The binder covers a mostly helical face of a RelE/StbE family addiction module toxin from an unclassified Parcubacteria group organism. This surface mixes hydrophobic side chains with acidic and basic ones.

Target sequence: MASVKWSEDALKDLGRIDFVIAERIAAKVTWLEENFADIVPEKLHRDLSGLYKLRVGDYRVEYSVRGDFIIIEAVGHRRDIYRS

The binder is an antibody Fv, numbered sequentially along each chain.

Starting design: VH: DVQLQESGPSLVKPSQTLSLTCSVTGDSIRSYSWSWIRKFPGNRLEYMGYVLDSGPEGYNPSLKSRISITRDTSKNQYYLDLNSVTTEDTATYYCANGVFDYWGQGTLVTVSA VL: DIVLTQSPATLSVTPGNSVSLSCRASQSVNSILHWYQQKSHESPRLLIKYASSLLSGIPSRFSGSGSGTDFTLSINSVETEDFGMYFCQQRYLGSMTFGGGTKLEIK

This is the structural model for those sequences.
């Protein structure tokens, strides 16, 4: 049902990450896509920004949901993700 | 400035073990995953596997029973061992860093009786 | 495994003309598709990450487009140093494969 789309900014973020680690992040994003109907998304911020987070080890994936699409907005190390 | 250089034999006999070294200068092998890739006659590329400082190695399933990738951080080197080679393992072997922007020059290994 | 099919296998072009090289995946790789150049007697050189992001130092005559299963590398006004092999590569879902390559040669 839900389909993942990677924003251009998120793909640039992946480009700065070691390919082995980026593979692990992408696999978890696919897990999110496959299981989205059965999870409660974790909000990134308490306000109603519409942004959610997915944790992958020391990395964080920030995403939004628009209709049937999961939009990957940013990827980064937990300490550095707010730079872009 | 990061540089990678492959070294090892250029000729290996069938059934032997192919052993190659990648020497890295200008960065620590702790900085990335470190990979081996090979190019067959006819220009087909195959990803062989990687070693990662903080995690387990990963290998192409087609090679899993024959391949070992190891490292020596004190020498800033990592290694490929490919067991039980056949003439089908004749290829140019490359080492590369984990974002694939630095590659070695490649070393041709011929497997021939 | 995800199979990447590159076409054409060989592309003959007169310098100054523009070309497009195709890479088609057997299943969606989203945009996790990379392009490499390899000239004779050289190592592969990464040109484009994630379908369309040109690496620093790569001439702007190179561009990439596509998503899902269909990807294109375009070279506007081919120069003599551009001749060689071009490979696409995917790294989606723990899989990593290369396409069979397109040879770009002088007409």

All structures and binding outcomes here are computed, not measured.

At the start, VH meets target Asp18, Phe19 and Val20. VL lies along the helices, from target Leu11 and Gly15 across Phe19 to Glu23, Ala26 and Thr30. Each mutant is compared with the parent sequence, meaning the best design so far.

We begin with VH Tyr50Ala and VL Leu93Glu. The tyrosine, in CDR-H2, packs against target Val20, and the leucine, in CDR-L3, against target Thr30. Carrying both, the complex is predicted to be less stable than the parent's. No reliable pose emerges. Each substitution removes hydrophobic surface, so either could be responsible.

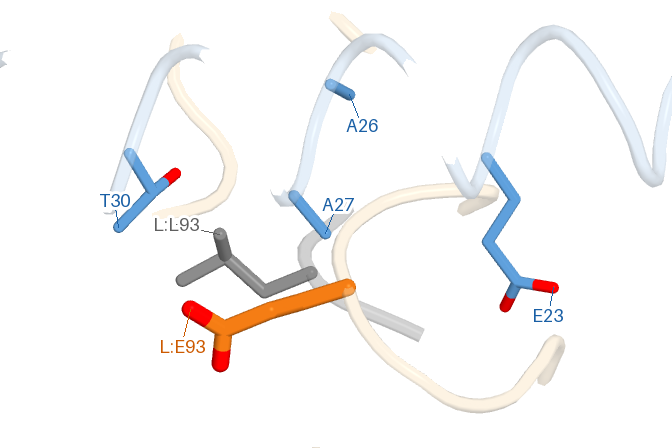
VL Leu93Glu near target Glu23, Ala26, Ala27 and Thr30, with the old side chain gray, the new one orange and target residues blue. These views use one predicted model apiece and draw its polar contacts as dashes; a bond that most other predictions lack is treated as absent in the text.

VH Gly98Met changes a CDR-H3 glycine whose backbone hydrogen-bonds to the backbone of target Phe19. According to the prediction, this mutant binds worse than the parent. Its placement is uncertain. Backbone pairing requires a close approach, which a side chain probably obstructs.

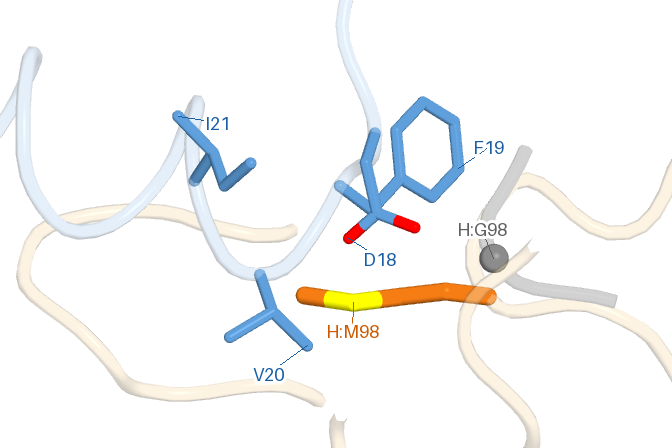
VH Gly98Met, laid onto the parent's pose, with target Asp18, Phe19, Val20 and Ile21.

VH Tyr50Ile with VH Gly98Leu alters both the contact with target Val20 and the backbone link to Phe19. With this pair, the binder likely ranks below the parent. Again the model cannot settle on a pose. This fits a need for glycine at 98, although the tyrosine's loss may contribute.

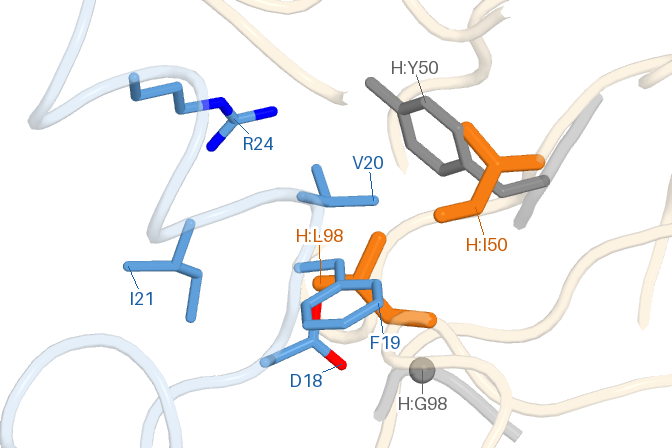
VH Gly98Leu and Tyr50Ile, laid onto the parent's pose, with target Asp18 through Ile21 and Arg24.

VL Ser53Gln lengthens a CDR-L2 residue that only grazes target Lys12. In this binder, the substitution boosts predicted binding. The glutamine hydrogen-bonds to the backbone of target Leu11, and elsewhere VH Leu52 gains contact with target Val20. The longer polar side chain apparently spans a gap that serine cannot. This mutant becomes the parent sequence.

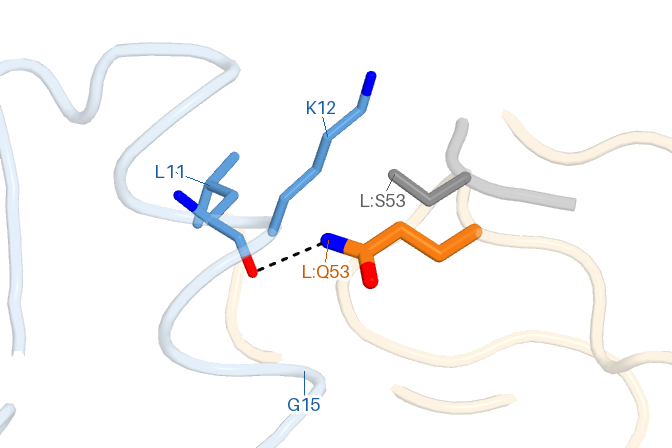
VL Ser53Gln with target Leu11, Lys12 and Gly15.

Consider VH Ser33Arg, in CDR-H1. The serine hydrogen-bonds to target Asp18, with backbone as well as side-chain involvement, and rests against Val20. The mutant is expected to bind the target far less readily. No dependable pose is found. Arginine could in principle pair with aspartate, but it probably cannot fit where serine sits.

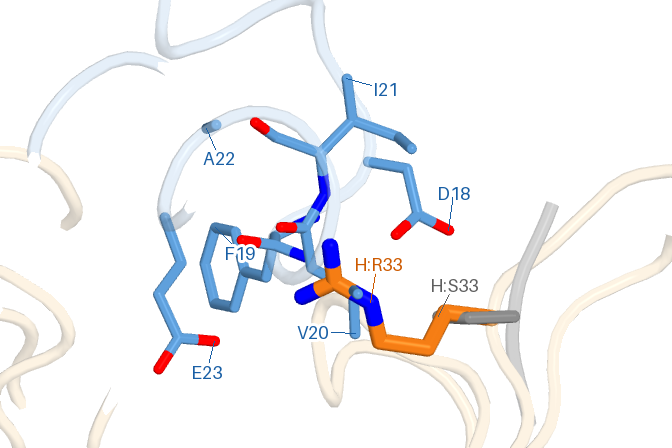
VH Ser33Arg, laid onto the parent's pose, with target Asp18 through Glu23.

VH Tyr50Val changes only the tyrosine that lies against target Val20. Carrying valine, the modelled complex appears far less stable than the parent's. The binding geometry is unresolved. Here the position is isolated, and we can infer that a short hydrophobic side chain does not replace the ring's reach.

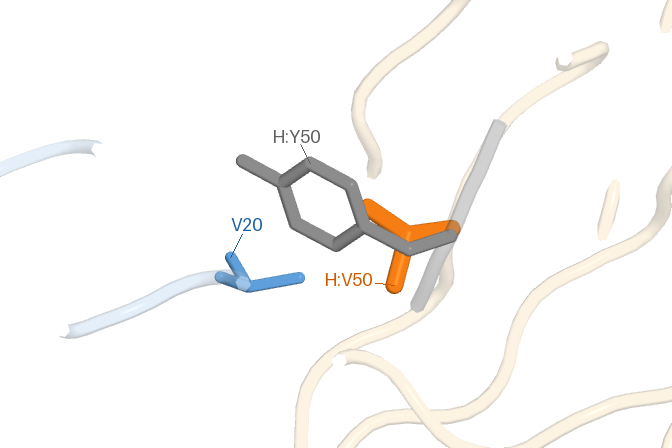
VH Tyr50Val, laid onto the parent's pose, beside target Val20.

VL Met96Ser shortens a CDR-L3 residue that presses on target Glu23. According to the prediction, the mutant binds far better than the parent. Yet the serine makes no lasting target contact, and a backbone hydrogen bond between VL Gly94 and Glu23 disappears. The contacts do not explain the gain, though methionine may have crowded the charged glutamate. Ser96 joins Gln53 in the parent sequence.

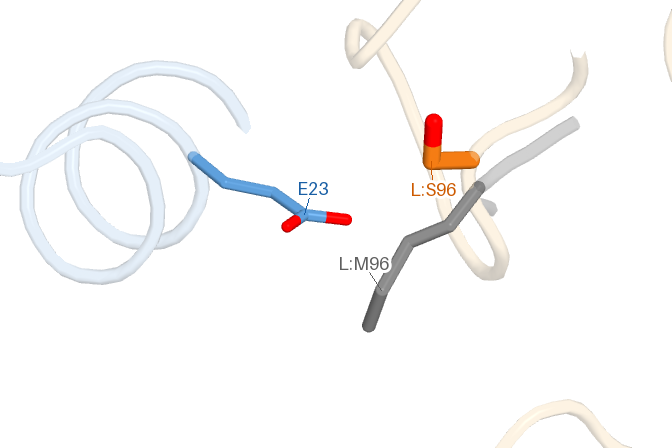
VL Met96Ser beside target Glu23.

VH Ser33Lys returns to the serine that engages target Asp18 and Val20. With lysine, the binder likely ranks far below the parent in predicted binding. It has no well-defined pose. As with arginine, a complementary charge seems unable to make up for the added length.

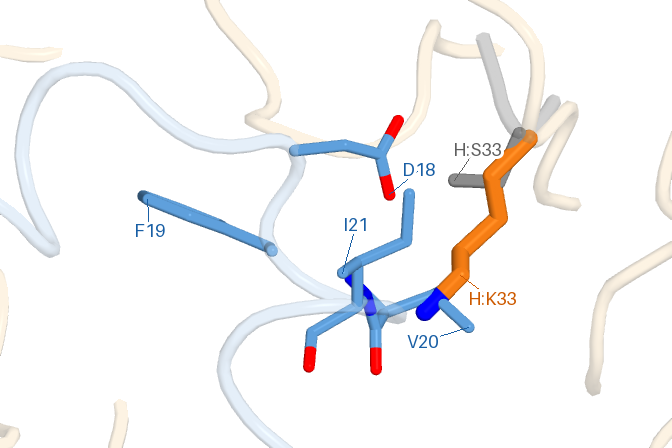
VH Ser33Lys, laid onto the parent's pose, with target Asp18 through Ile21.

VH Ser33Asp puts a short acid in place of that same hydrogen-bonding serine. In this binder, it sharply reduces predicted binding. The pose is again unreliable. Aspartate may repel target Asp18, but since both charges fare badly, the simpler inference is that this site needs a small, neutral hydrogen-bond donor.

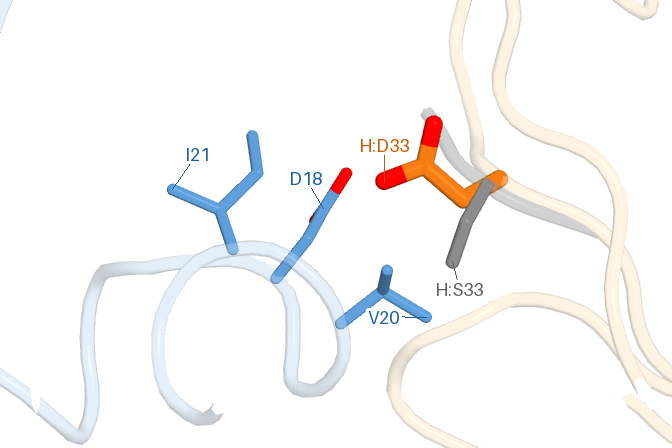
VH Ser33Asp with target Asp18, Val20 and Ile21.

VL Gly94Ile adds a branched side chain where CDR-L3 just brushes target Glu23. The mutant is expected to bind far less readily than the parent. Isoleucine makes no closer contact, and the pose shifts: VH Tyr32 loses its packing on target Asp18, and VH Tyr50 its hydrogen bond to target Arg24. The loop may depend on glycine's flexibility or small size. Notice that a change in VL can cost contacts in VH.

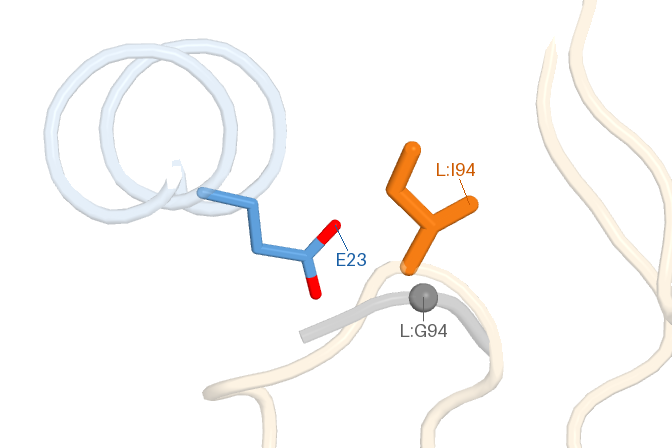
VL Gly94Ile beside target Glu23.

VH Val99Lys and Phe100Met come together in CDR-H3. The valine lightly touches target Ile17, Asp18 and Phe19, while the phenylalanine packs against Phe19. Carrying both, the complex is predicted to be far less stable. No trustworthy arrangement results. A charge beside target Phe19 and the loss of an aromatic partner are both plausible causes.

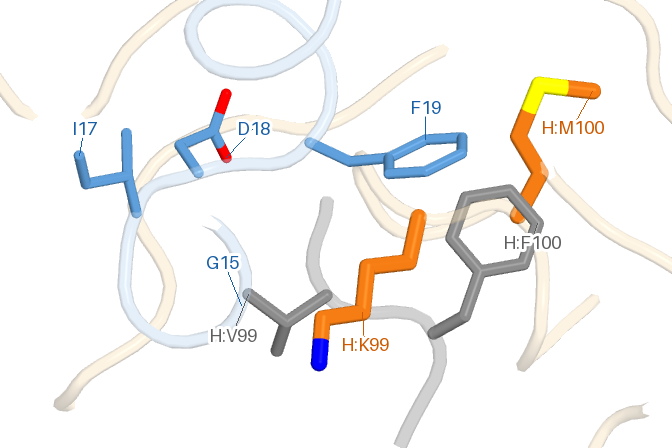
VH Val99Lys and Phe100Met with target Gly15, Ile17, Asp18 and Phe19.

Next, VH Leu52Ile accompanies VL Ser31Asp. The leucine contacts target Val20, and the CDR-L1 serine contacts target Leu11. According to the prediction, this mutant binds far worse than the parent. Its pose is undetermined. Altered branching may spoil one fit, or a charge against leucine the other, and the pair cannot tell us which.

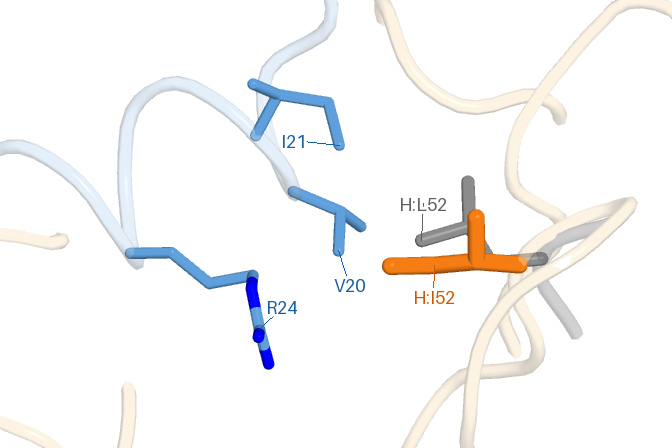
VH Leu52Ile with target Val20, Ile21 and Arg24.

VL Leu93Arg replaces the leucine resting on target Thr30. With arginine, the binder likely ranks alongside the parent in predicted binding. The new side chain forms salt bridges with target Glu33 and Glu34. These may merely offset the lost packing, since exposed ion pairs compete with water. The parent keeps its leucine.

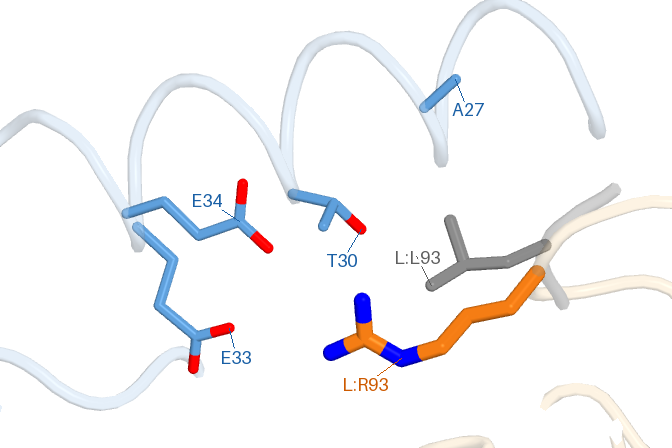
VL Leu93Arg with target Ala27, Thr30, Glu33 and Glu34.

Now take VH Tyr50Ile with VL Arg91Tyr. The tyrosine packs on target Val20 and hydrogen-bonds to Arg24, while the CDR-L3 arginine lies against target Phe19 and forms a salt bridge with Glu23. In this binder, the pair greatly reduces predicted binding. The model gives no firm pose. Neither replacement can reproduce its predecessor's polar interaction, so both may contribute.

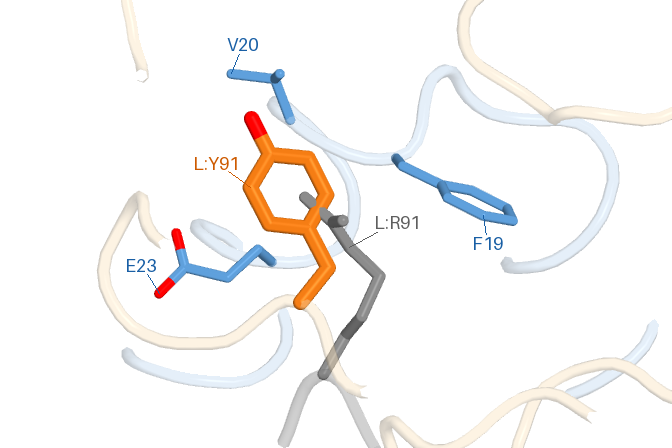
VL Arg91Tyr with target Phe19, Val20 and Glu23.

VH Pro56Glu and VL Ile32Phe change residues in CDR-H2 and CDR-L1 that only skim target Arg24 and Ala26, respectively. The mutant is expected to bind more readily than the parent. Glu56 forms a salt bridge with Arg24, and Phe32 packs against target Trp6, Leu14 and Ala26. VL Leu93 gains contact with target Ala26 and Ala27, while VL Asn30 leaves Trp6. Charge pairing and fuller hydrophobic packing could both help, and neither is isolated. Both substitutions enter the parent sequence.

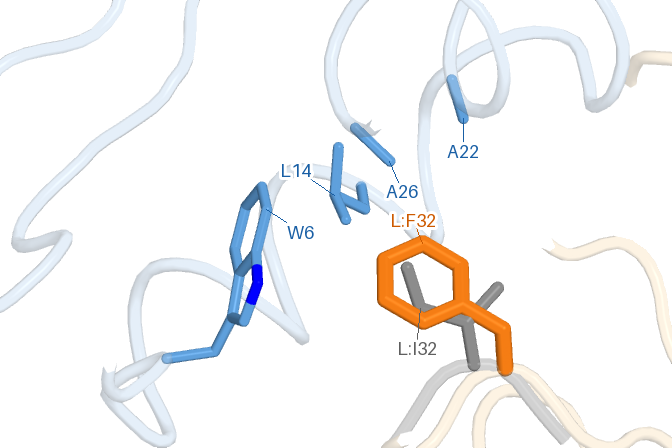
VL Ile32Phe with target Trp6, Leu14, Ala22 and Ala26.

VH Tyr50Ile and VL Arg91Tyr are now made in this new parent, where the tyrosine still engages target Val20 and Arg24, and the arginine target Phe19 and Glu23. Carrying them, the modelled complex appears less stable than the parent's. This time there is a pose to inspect. Ile50 keeps Val20 but loses the Arg24 hydrogen bond, and Tyr91 packs on Phe19, Val20 and Glu23 without a salt bridge. VL Phe32 gains target Ala22 and VL Gly94 a backbone hydrogen bond to Glu23, while VH Ser33 loses its packing on Val20. The new contacts apparently do not repay the lost ones, so the parent stands.

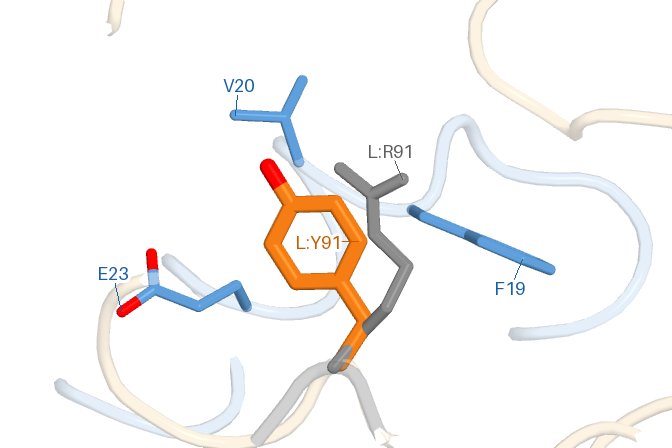
VL Arg91Tyr with target Phe19, Val20 and Glu23.

The best design overall carries VH Pro56Glu and VL Ile32Phe, Ser53Gln and Met96Ser. It is predicted to bind far better than the starting design, with a confidently modelled interface.

Final design: VH: DVQLQESGPSLVKPSQTLSLTCSVTGDSIRSYSWSWIRKFPGNRLEYMGYVLDSGEEGYNPSLKSRISITRDTSKNQYYLDLNSVTTEDTATYYCANGVFDYWGQGTLVTVSA VL: DIVLTQSPATLSVTPGNSVSLSCRASQSVNSFLHWYQQKSHESPRLLIKYASQLLSGIPSRFSGSGSGTDFTLSINSVETEDFGMYFCQQRYLGSSTFGGGTKLEIK

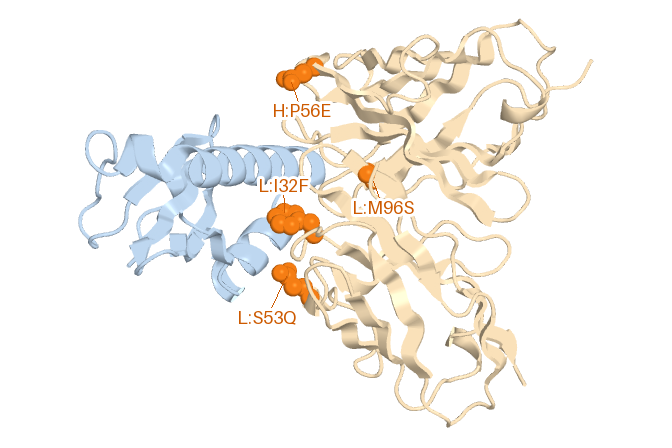
The final complex, with the target pale blue, the binder pale orange and side chains that differ from the start as orange spheres.

What does this target want? The predictions favor a close fit around target Asp18, Phe19 and Val20: a small neutral hydroxyl at VH 33, glycine at VH 98 for backbone pairing, and tyrosine at VH 50 to reach both Val20 and Arg24. They favor retaining VH Leu52, Val99 and Phe100 and VL Ser31 and Arg91, although these were changed only in pairs.

Around that center, the favored design meets target Glu23 with VL Arg91, target Arg24 with an acid at VH 56, and the Trp6, Leu14 and Ala26 patch with an aromatic ring at VL 32. Glutamine at VL 53 reaches the backbone of target Leu11. Near target Glu23, the predictions prefer small residues, glycine at VL 94 and serine at VL 96, whereas VL 93 accepts leucine or arginine. They argue against charge at VH 33, bulk at VH 98 or VL 94, and trading the polar interactions with target Glu23 and Arg24 for packing alone.